# Recognition of a GRAM domain surface by a helical minibinder

A protein surface that mixes charged side chains, exposed backbone and nonpolar patches poses several chemical problems at once. A partner must cover the nonpolar groups, replace the hydrogen bonds that buried polar groups once made with water, and accommodate the charges, all from one scaffold. Here the surface belongs to a GRAM domain-containing protein from a Candidatus Lokiarchaeota archaeon, and the partner is a 77-residue minibinder.

Target sequence: MPLFKKRTREIKQKFAGNDILLTSRGANFFGQESKGLGQIRGNGVLLLTNKELYFGMWTPKKDLKIPIVAIKSIENPKSFLGKSVLRKLLKINFINDGDDLDAAAWYVKDLVSWTQELEQLIRNIKNF

Starting binder sequence: MSEEDMEELRRLIERAIRLVGRVLFTKISLKEFKEILKEQASLLKKMRKYDSPKYAQTIKDLRIIHRDLAKEYKEMQ

Here is the predicted structure of the unmutated complex.
């Protein structure tokens, strides 16, 4: 699929100067609390570096950047914004660009690795 | 369009996007691939009821994706 390959390539080039810790090409986005009812919840690339969690949706094109320093907590619920699933989600509670508490969630393969890497990065910030 | 129509169009779009994800990023059989293509065609047909500038590009992208997936399925038989 040319659209998805081009999108993935563009995103990886954006982070070429960073250590990429995890990538998921097929992350299922469950929405962002601050975006309301009109948002489209699609699939995209979820990418973790030592500085940020980044999500780039394939279509429609939308980006979400969450600096690690802005993350308040991580949860693994089975539902988010009125959608329930049979598997646990990666939910990130964070302070958004408007200085408000916000949340976003994804279904990802290997949820344990994503959760552990994010928790380690948060601990490293607190410990120097 | 009414808010009910917009909500229904969003549901159709989101379902179609999820089906694309199943084909590309999960292991599916040829039978499942065929069933997904049938459902996707049905969703795209239902989307024709709506005239939405907000979602027009997304719907166009989904039609192109469906065409490309149908070609891939045909080549795998």
């Amino acid at each position: 699929m040319p659209l998805f390959k081009k999108r993935t390539r563009e995103i990886k080039q954006k982070f070429a100067g960073n250590d990429i810790l995890l990538t998921s090409r097929g992350a299922n986005f469950f929405g962002q609390e601050s975006k309301g009812l009109g948002q489209i919840r699609g699939n995209g690339v979820l990418l973790l570096t030592n500085k940020e969690l980044y999500f780039g949706m394939w279509t429609p094109k939308k980006d979400l950047k969450i600096p690690i320093v802005a993350i308040k907590s991580i949860e693994n619920p089975k539902s988010f914004l009125g959608k329930s699933v049979l598997r646990k989600l990666l939910k990130i509670n964070f302070i958004n660009d408007g200085d408000d508490l916000d949340a976003a969630a994804w279904y990802v393969k290997d949820l344990v690795s994503w959760t552990q890497e994010l928790e380690q990065l948060i601990r490293n910030i607190k410990n120097f | 369009m009414s808010e009910e129509d917009m909500e229904e169009l969003r549901r159709l779009i989101e379902r179609a996007i999820r089906l694309v994800g199943r084909v590309l990023f999960t292991k599916i059989s040829l039978k499942e691939f065929k069933e997904i293509l049938k459902e996707q065609a049905s969703l795209l047909k239902k989307m024709r009821k709506y005239d939405s500038p907000k979602y027009a590009q997304t719907i166009k992208d989904l039609r192109i994706i469906h065409r490309d997936l149908a070609k891939e399925y045909k080549e795998m038989q």

All structures and outcomes described here are computed, and none has been confirmed by experiment.

In the starting model, the binder's helix 1 runs from the target loop spanning L37 to G42 toward target F4 and W58. Helix 3 lies beside target T59 and the N-terminal residues M1, L3 and F4. Each round alters the best design so far, the incumbent, and is judged against it.

## The centre of the site, around target T59

Round 1 substitutes D to T at position 61, and the prediction is essentially no change from the incumbent. The aspartate, on helix 3, rests against target L3 and hydrogen-bonds to target T59. Threonine only packs against T59, while binder R18 gains hydrogen bonds to the backbone of target F29 and R41. Gains and losses may roughly cancel, and the starting design stays.

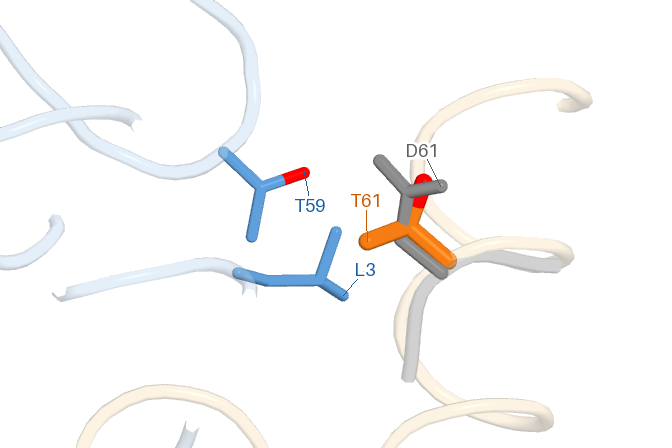
D to T at position 61, with the old side chain in gray, the new one in orange, and target L3 and T59 in blue. Here and below, any dashes link polar atoms that lie close in one sampled model; the text counts only contacts that most of the models share.

With I to N at position 17 in round 2, the binder is predicted to bind far more avidly. The isoleucine, on helix 1, lies against target G42 and T59. Asparagine keeps the G42 contact and hydrogen-bonds to the backbone of target R41 and T59, while its own backbone bonds to target N43. The likely explanation is that a small amide satisfies backbone groups that a hydrocarbon can only cover.

Elsewhere, binder F25 trades target R25 for A27, N28 and Y107, and binder Y55 loses its hydrogen bond to target G38. This design becomes the incumbent, and in it binder D61 also forms a salt bridge with target R7.

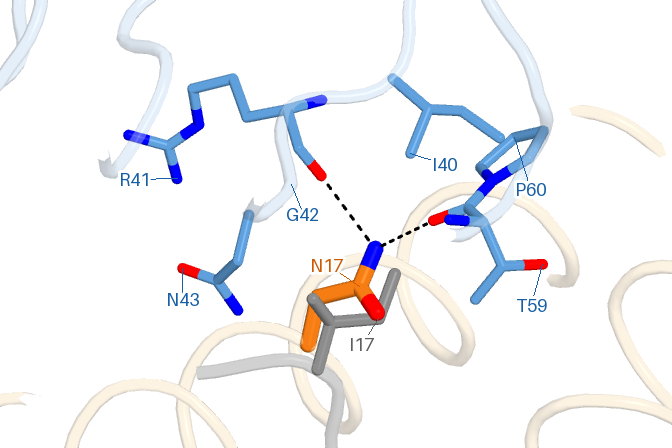
I to N at position 17, among target R41, G42, N43 and T59.

Round 3 combines D to R at position 61 with D to E at position 68, and put simply, the pair is expected to make the binder stick far less tightly. Before the change, binder D61 engages target L3, R7 and T59, and binder D68 touches target M1. The variant cannot be placed reliably, so its contacts are unknown. Repulsion between the new arginine and target R7 is plausible, but the substitutions cannot be separated, and neither is kept.

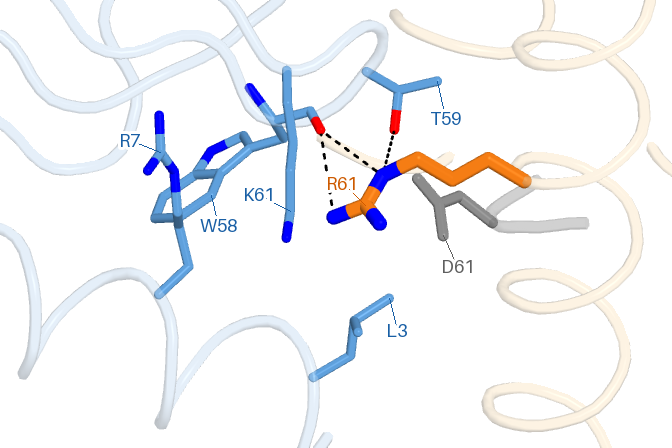
D to R at position 61, near target L3, R7, T59 and K61.

In round 4, the computed affinity conferred by D to E at position 61 trails that of the incumbent by a wide margin. Glutamate preserves the charge and the hydrogen bond to target T59, but loses the salt bridge to target R7 and the packing against L3 and T59. Binder N17 also loses its contacts with target G42 and N43. One extra methylene apparently misplaces the carboxylate and disturbs the neighbouring helix. Aspartate stays.

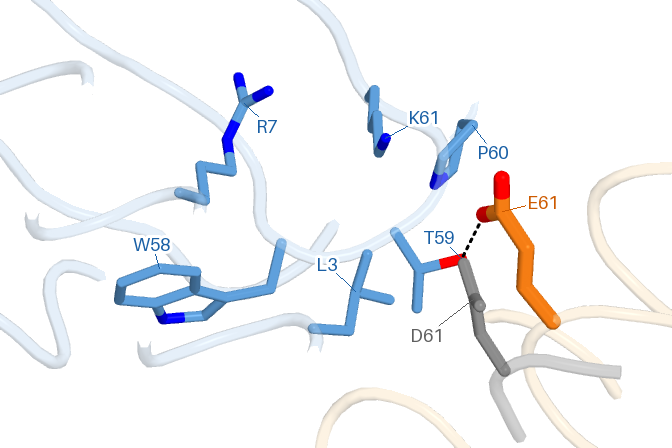
D to E at position 61, with target L3, R7, W58 and T59.

## The target's N-terminal region and strand face

Following I to V at position 65 and E to D at position 72 in round 5, the modelled complex shows impaired binding. Binder I65 nestles against target M1, L3 and F4, whereas valine only grazes target R7, W58 and T59. Binder E72 scarcely reaches target M1, and its replacement meets L3. The binder shifts, and its D61 loses contacts with target L3, R7 and T59 as its D68 takes up the salt bridge to R7. Reduced nonpolar bulk at 65 may contribute, although it is not tested alone. The incumbent stands.

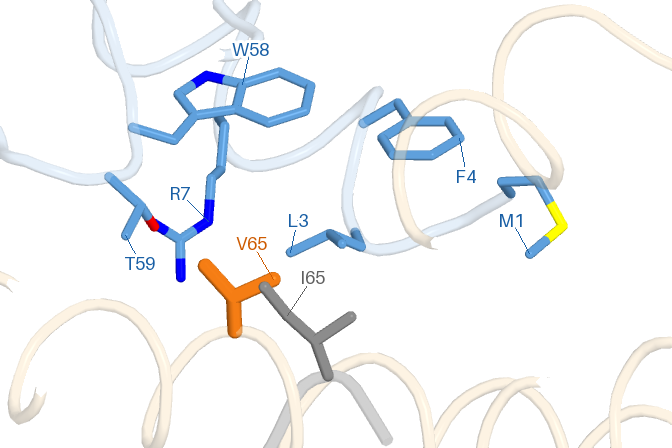
I to V at position 65, with target M1, L3, F4, R7, W58 and T59.

Round 6 enters G to T at position 21 and T to V at position 58, for a predicted regression from the incumbent. Binder G21 hardly meets target N43, while threonine hydrogen-bonds to N43 and the backbone of target G26 and lies against target Y107. Either residue at 58 contacts target P60. However, binder R10 and I13 leave target I40, and binder N17 exchanges packing with target G42 for N43. The new local contacts may come at the expense of the fit along helix 1. Both substitutions are dropped.

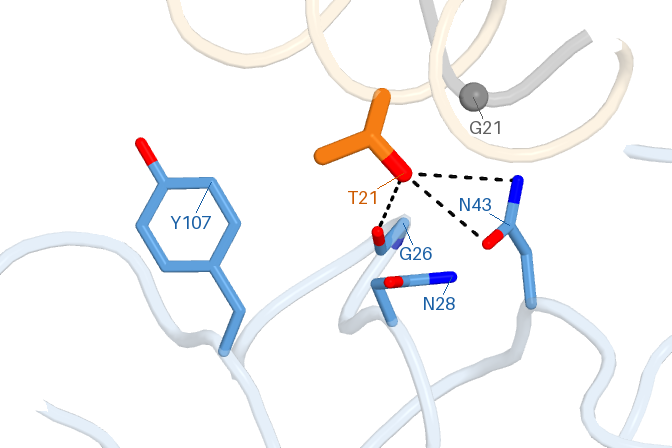
G to T at position 21, facing target G26, N28, N43 and Y107.

## Between target R7 and the I40 loop

With D to I at position 61 in round 7, the binder is expected to bind less avidly. Isoleucine still lies against target T59, but it cannot hydrogen-bond to that residue or pair with target R7, and the contact with target L3 also goes. As with glutamate, the loss of the R7 salt bridge accompanies a setback. Threonine may have been tolerated earlier because the starting design had no such bridge to lose. Aspartate is retained.

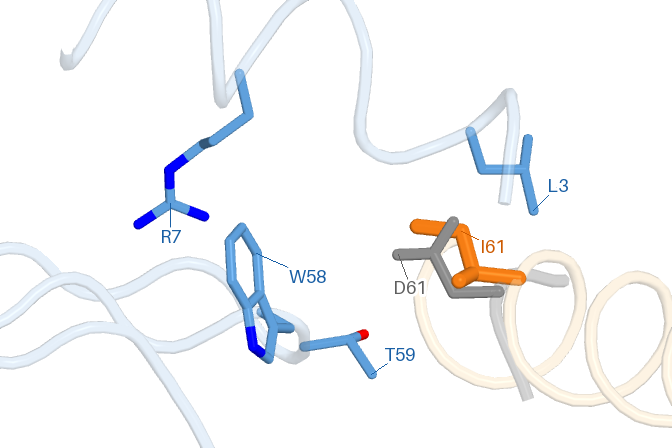
D to I at position 61, beside target L3, R7, W58 and T59.

Round 8 brings I to V at position 13 and Q to E at position 57, which together are predicted to make the binder stick more tightly. Valine, like isoleucine, sits against target I40. Binder Q57 only brushes target R7, whereas glutamate forms salt bridges with target R7 and K61. Binder R10 adds a hydrogen bond to the backbone of target Q39, and binder L62 eases away from target T59. An acid suits these basic neighbours, though the gain belongs to the pair. Both substitutions pass into the new incumbent.

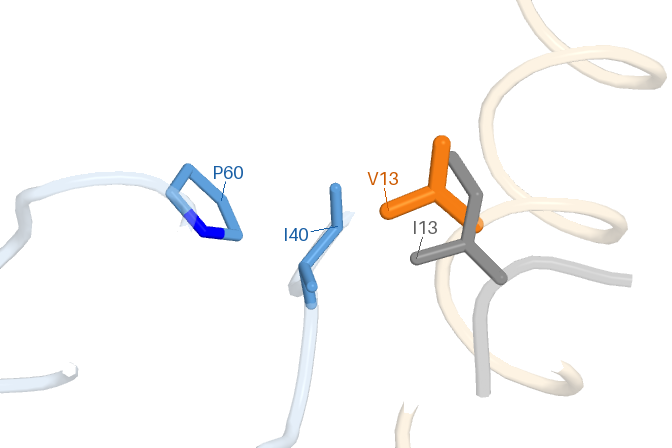
I to V at position 13, with target I40 and P60.

In round 9, the modelled affinity conferred by N to Q at position 17 and L to Y at position 69 falls far below that of the incumbent. The binder adopts a different pose. Its Q17 bonds to the backbone of target L37 and Q39 instead of R41 and T59, and its residue 69 moves from target M1 to F4 and T59. The longer amide may not fit where asparagine does, or the bulky tyrosine may force the rearrangement. Neither is kept.

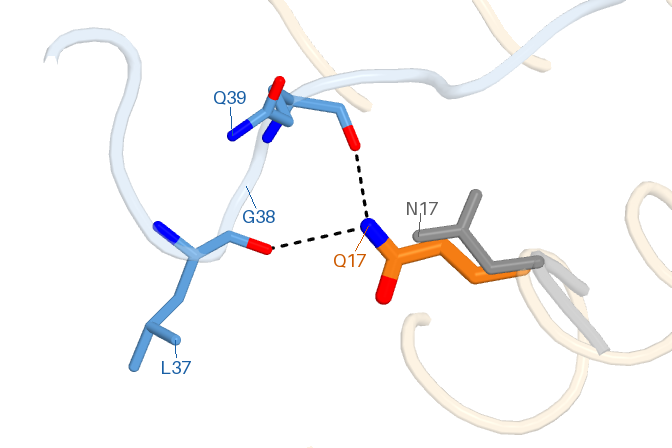
N to Q at position 17, with the old binder laid onto the new pose near target L37, G38 and Q39.

Following E to N at position 57 in round 10, the complex shows about the same predicted binding. Asparagine gives up the salt bridges to target R7 and K61 and finds no lasting partner. The contacts do not explain this tolerance, which cautions against crediting those bridges for the gain in round 8. The incumbent keeps E57.

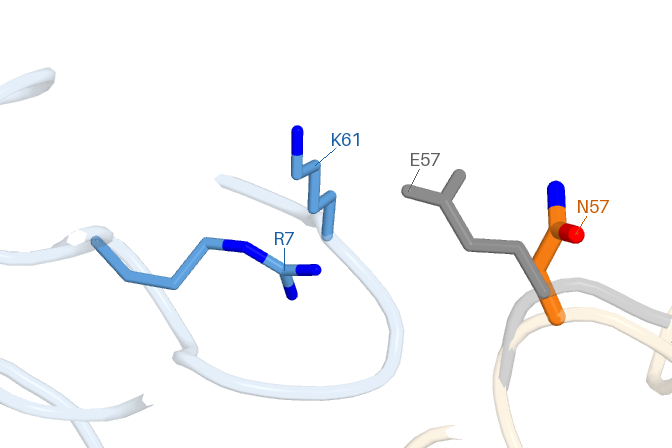
E to N at position 57, near target R7 and K61.

## The loops bearing target R41 and P60

Round 11 enters E to K at position 14 and T to I at position 58, for a large computed regression. In the incumbent, binder E14 forms a salt bridge with target R41, and binder T58 leans on target P60. No trustworthy pose emerges for the variant. Lysine would turn attraction to R41 into repulsion, a reasonable suspect, although isoleucine may contribute. Both are discarded.

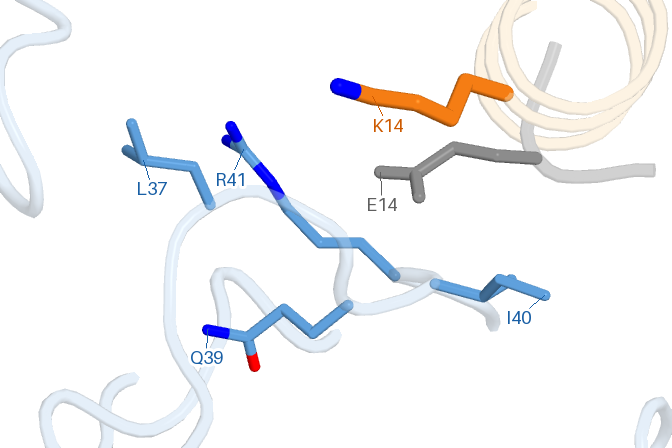
E to K at position 14, with target L37, Q39, I40 and R41.

With L to M at position 24 and E to R at position 57 in round 12, the binder is predicted to bind far less avidly. Binder L24 had covered target F4 and W58, and binder E57 had paired with target R7 and K61. The variant's placement is too uncertain to assign contacts. A positive charge beside those basic residues could cost much more than neutral asparagine does, and flexible methionine may fit the aromatic patch less well. The incumbent is unchanged.

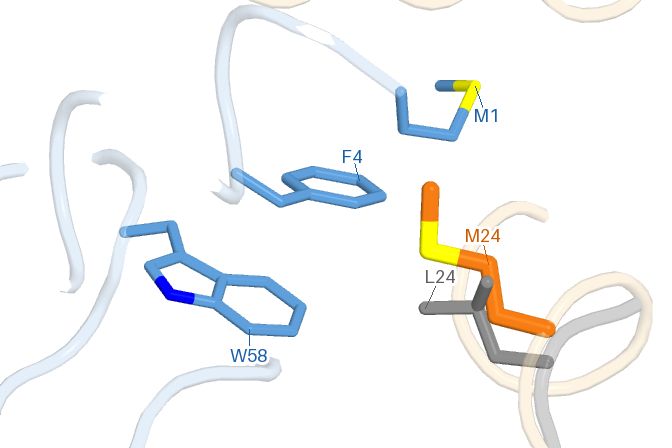
L to M at position 24, with the variant laid onto the earlier design's pose beside target M1, F4 and W58.

Round 13 pairs E to K at position 57 with T to I at position 58, and in plain terms the binder is expected to stick much less tightly. Lysine makes no stable contact where glutamate bridged to target R7 and K61, while isoleucine preserves the contact with target P60. Binder D61 also loses its salt bridge to target R7, which suggests that the lysine may disturb the surrounding charge network. Its effect is not isolated, and neither substitution is kept.

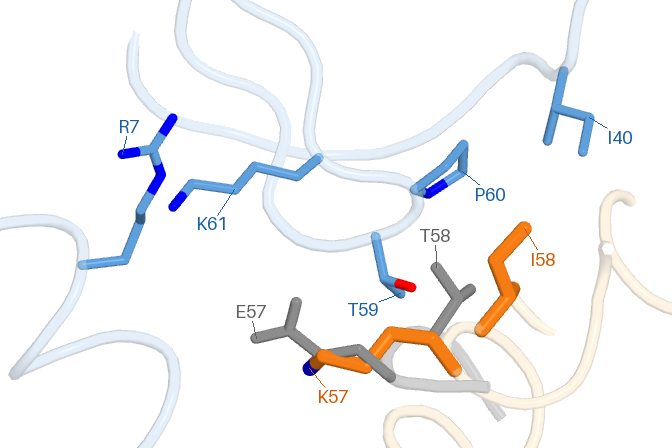
T to I at position 58 and E to K at position 57, with target R7, T59, P60 and K61.

In round 14, the predicted affinity conferred by N to I at position 17 and E to K at position 57 lags far behind that of the incumbent. No dependable pose is found. Isoleucine lacks the amide that bonds to the backbone of target R41 and T59, and lysine cannot pair with target R7 and K61. Either could be costly, in keeping with rounds 2 and 13. Binder N17 and E57 remain.

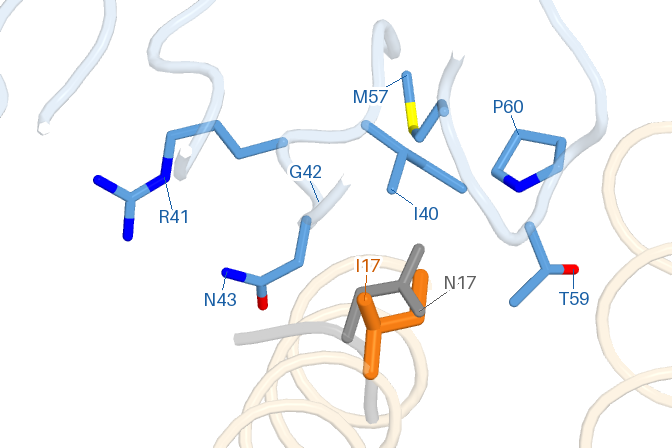
N to I at position 17, among target R41, G42, N43 and T59.

## Helix 1 opposite target K83 and R41

Following R to D at position 18 and L to K at position 62 in round 15, the modelled complex shows improved binding. Binder R18 holds a positive charge close to target K83. Aspartate instead forms a salt bridge with K83, hydrogen-bonds to target N28 and contacts target V85. Binder residue 62 stays marginal, skimming target T59 before and N43 afterwards. Relief of repulsion is the likelier explanation, although the pair is not separated.

The binder also shifts. Its V20 gains target N43 and its L24 gains target L3, while its R10 loses contacts with target G38, Q39 and I40 and approaches the like-charged R41. Both substitutions join the incumbent.

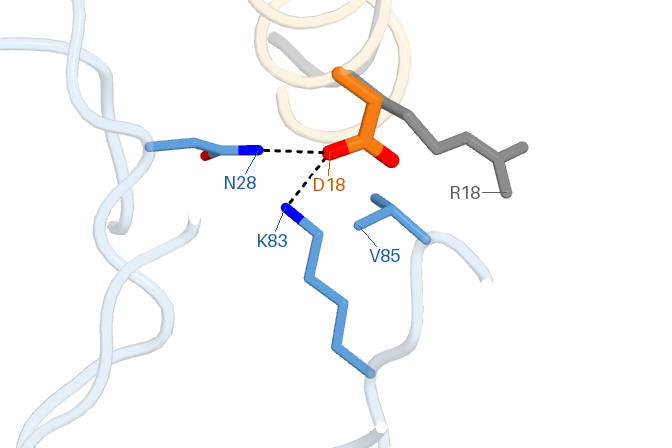
R to D at position 18, with the old binder laid onto the new pose beside target N28, K83 and V85.

Round 16 enters E to K at position 14, for a large predicted regression from the incumbent. The salt bridge to target R41 disappears, lysine finds no consistent partner, and the binder docks differently. Here the substitution acts alone, which supports the inference that an acid opposite R41 helps to position helix 1. Glutamate stays.

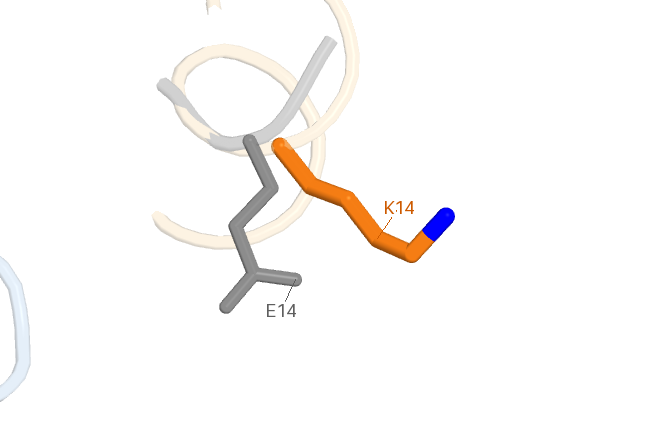
E to K at position 14, with the old binder laid onto the new pose and no target residue close enough to be drawn.

With E to M at position 14 and V to T at position 23 in round 17, the binder is expected to bind far less avidly. The pose changes, and neither new residue holds a contact, whereas binder E14 had paired with target R41 and binder V23 had grazed target L3. Merely removing the acid may be enough to unseat the binder, though threonine could share responsibility. Neither is kept.

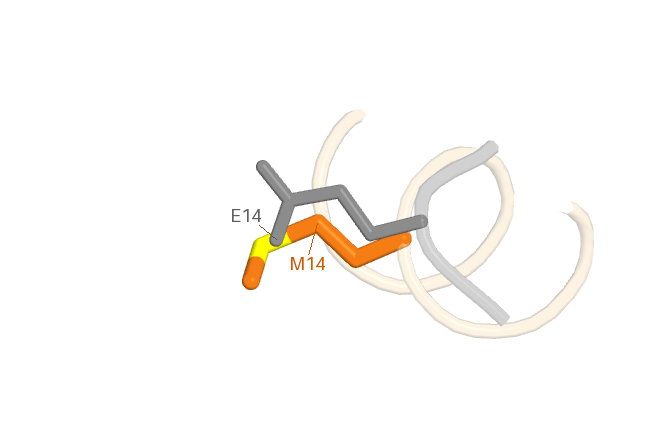
E to M at position 14, with the old binder laid onto the new pose and no target residue within drawing distance.

## The interface as a whole

The best design is the incumbent from round 15, which has a confidently modelled interface and is predicted to bind far better than the start. It carries I to V at position 13, I to N at position 17, R to D at position 18, Q to E at position 57 and L to K at position 62.

Final binder sequence: MSEEDMEELRRLVERANDLVGRVLFTKISLKEFKEILKEQASLLKKMRKYDSPKYAETIKDKRIIHRDLAKEYKEMQ

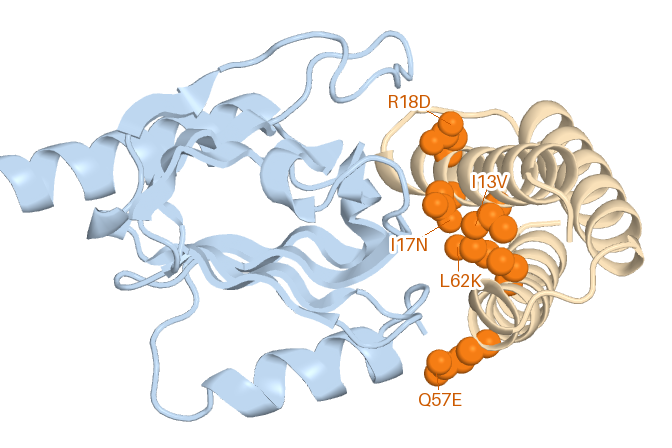
The whole final complex, with the target in pale blue, the binder in pale orange and the side chains that differ from the start as orange spheres.

The predictions favor a binder with a closely fitted polar centre and acids facing the target's basic residues. The clearest preferences are asparagine at 17 against the target loop around R41 and G42, glutamate at 14 opposite target R41, and aspartate at 61 between target R7 and T59. Aspartate at 18, opposite target K83, has the support of a paired substitution. Position 57, which in the final model simply rests on target T59, accepts glutamate or neutral asparagine.

Around this centre, the favored design sets nonpolar V20, L24, I65 and L69 over the target's L3, F4 and W58 patch, F25 by target Y107, and Y55 on target I40, although none of these is tested alone. The predictions argue against lysine at 14 and a longer acid or a hydrocarbon at 61. On the weaker evidence of paired substitutions, they also discourage positive charge at 18 or 57, a longer amide at 17 and a smaller side chain at 65.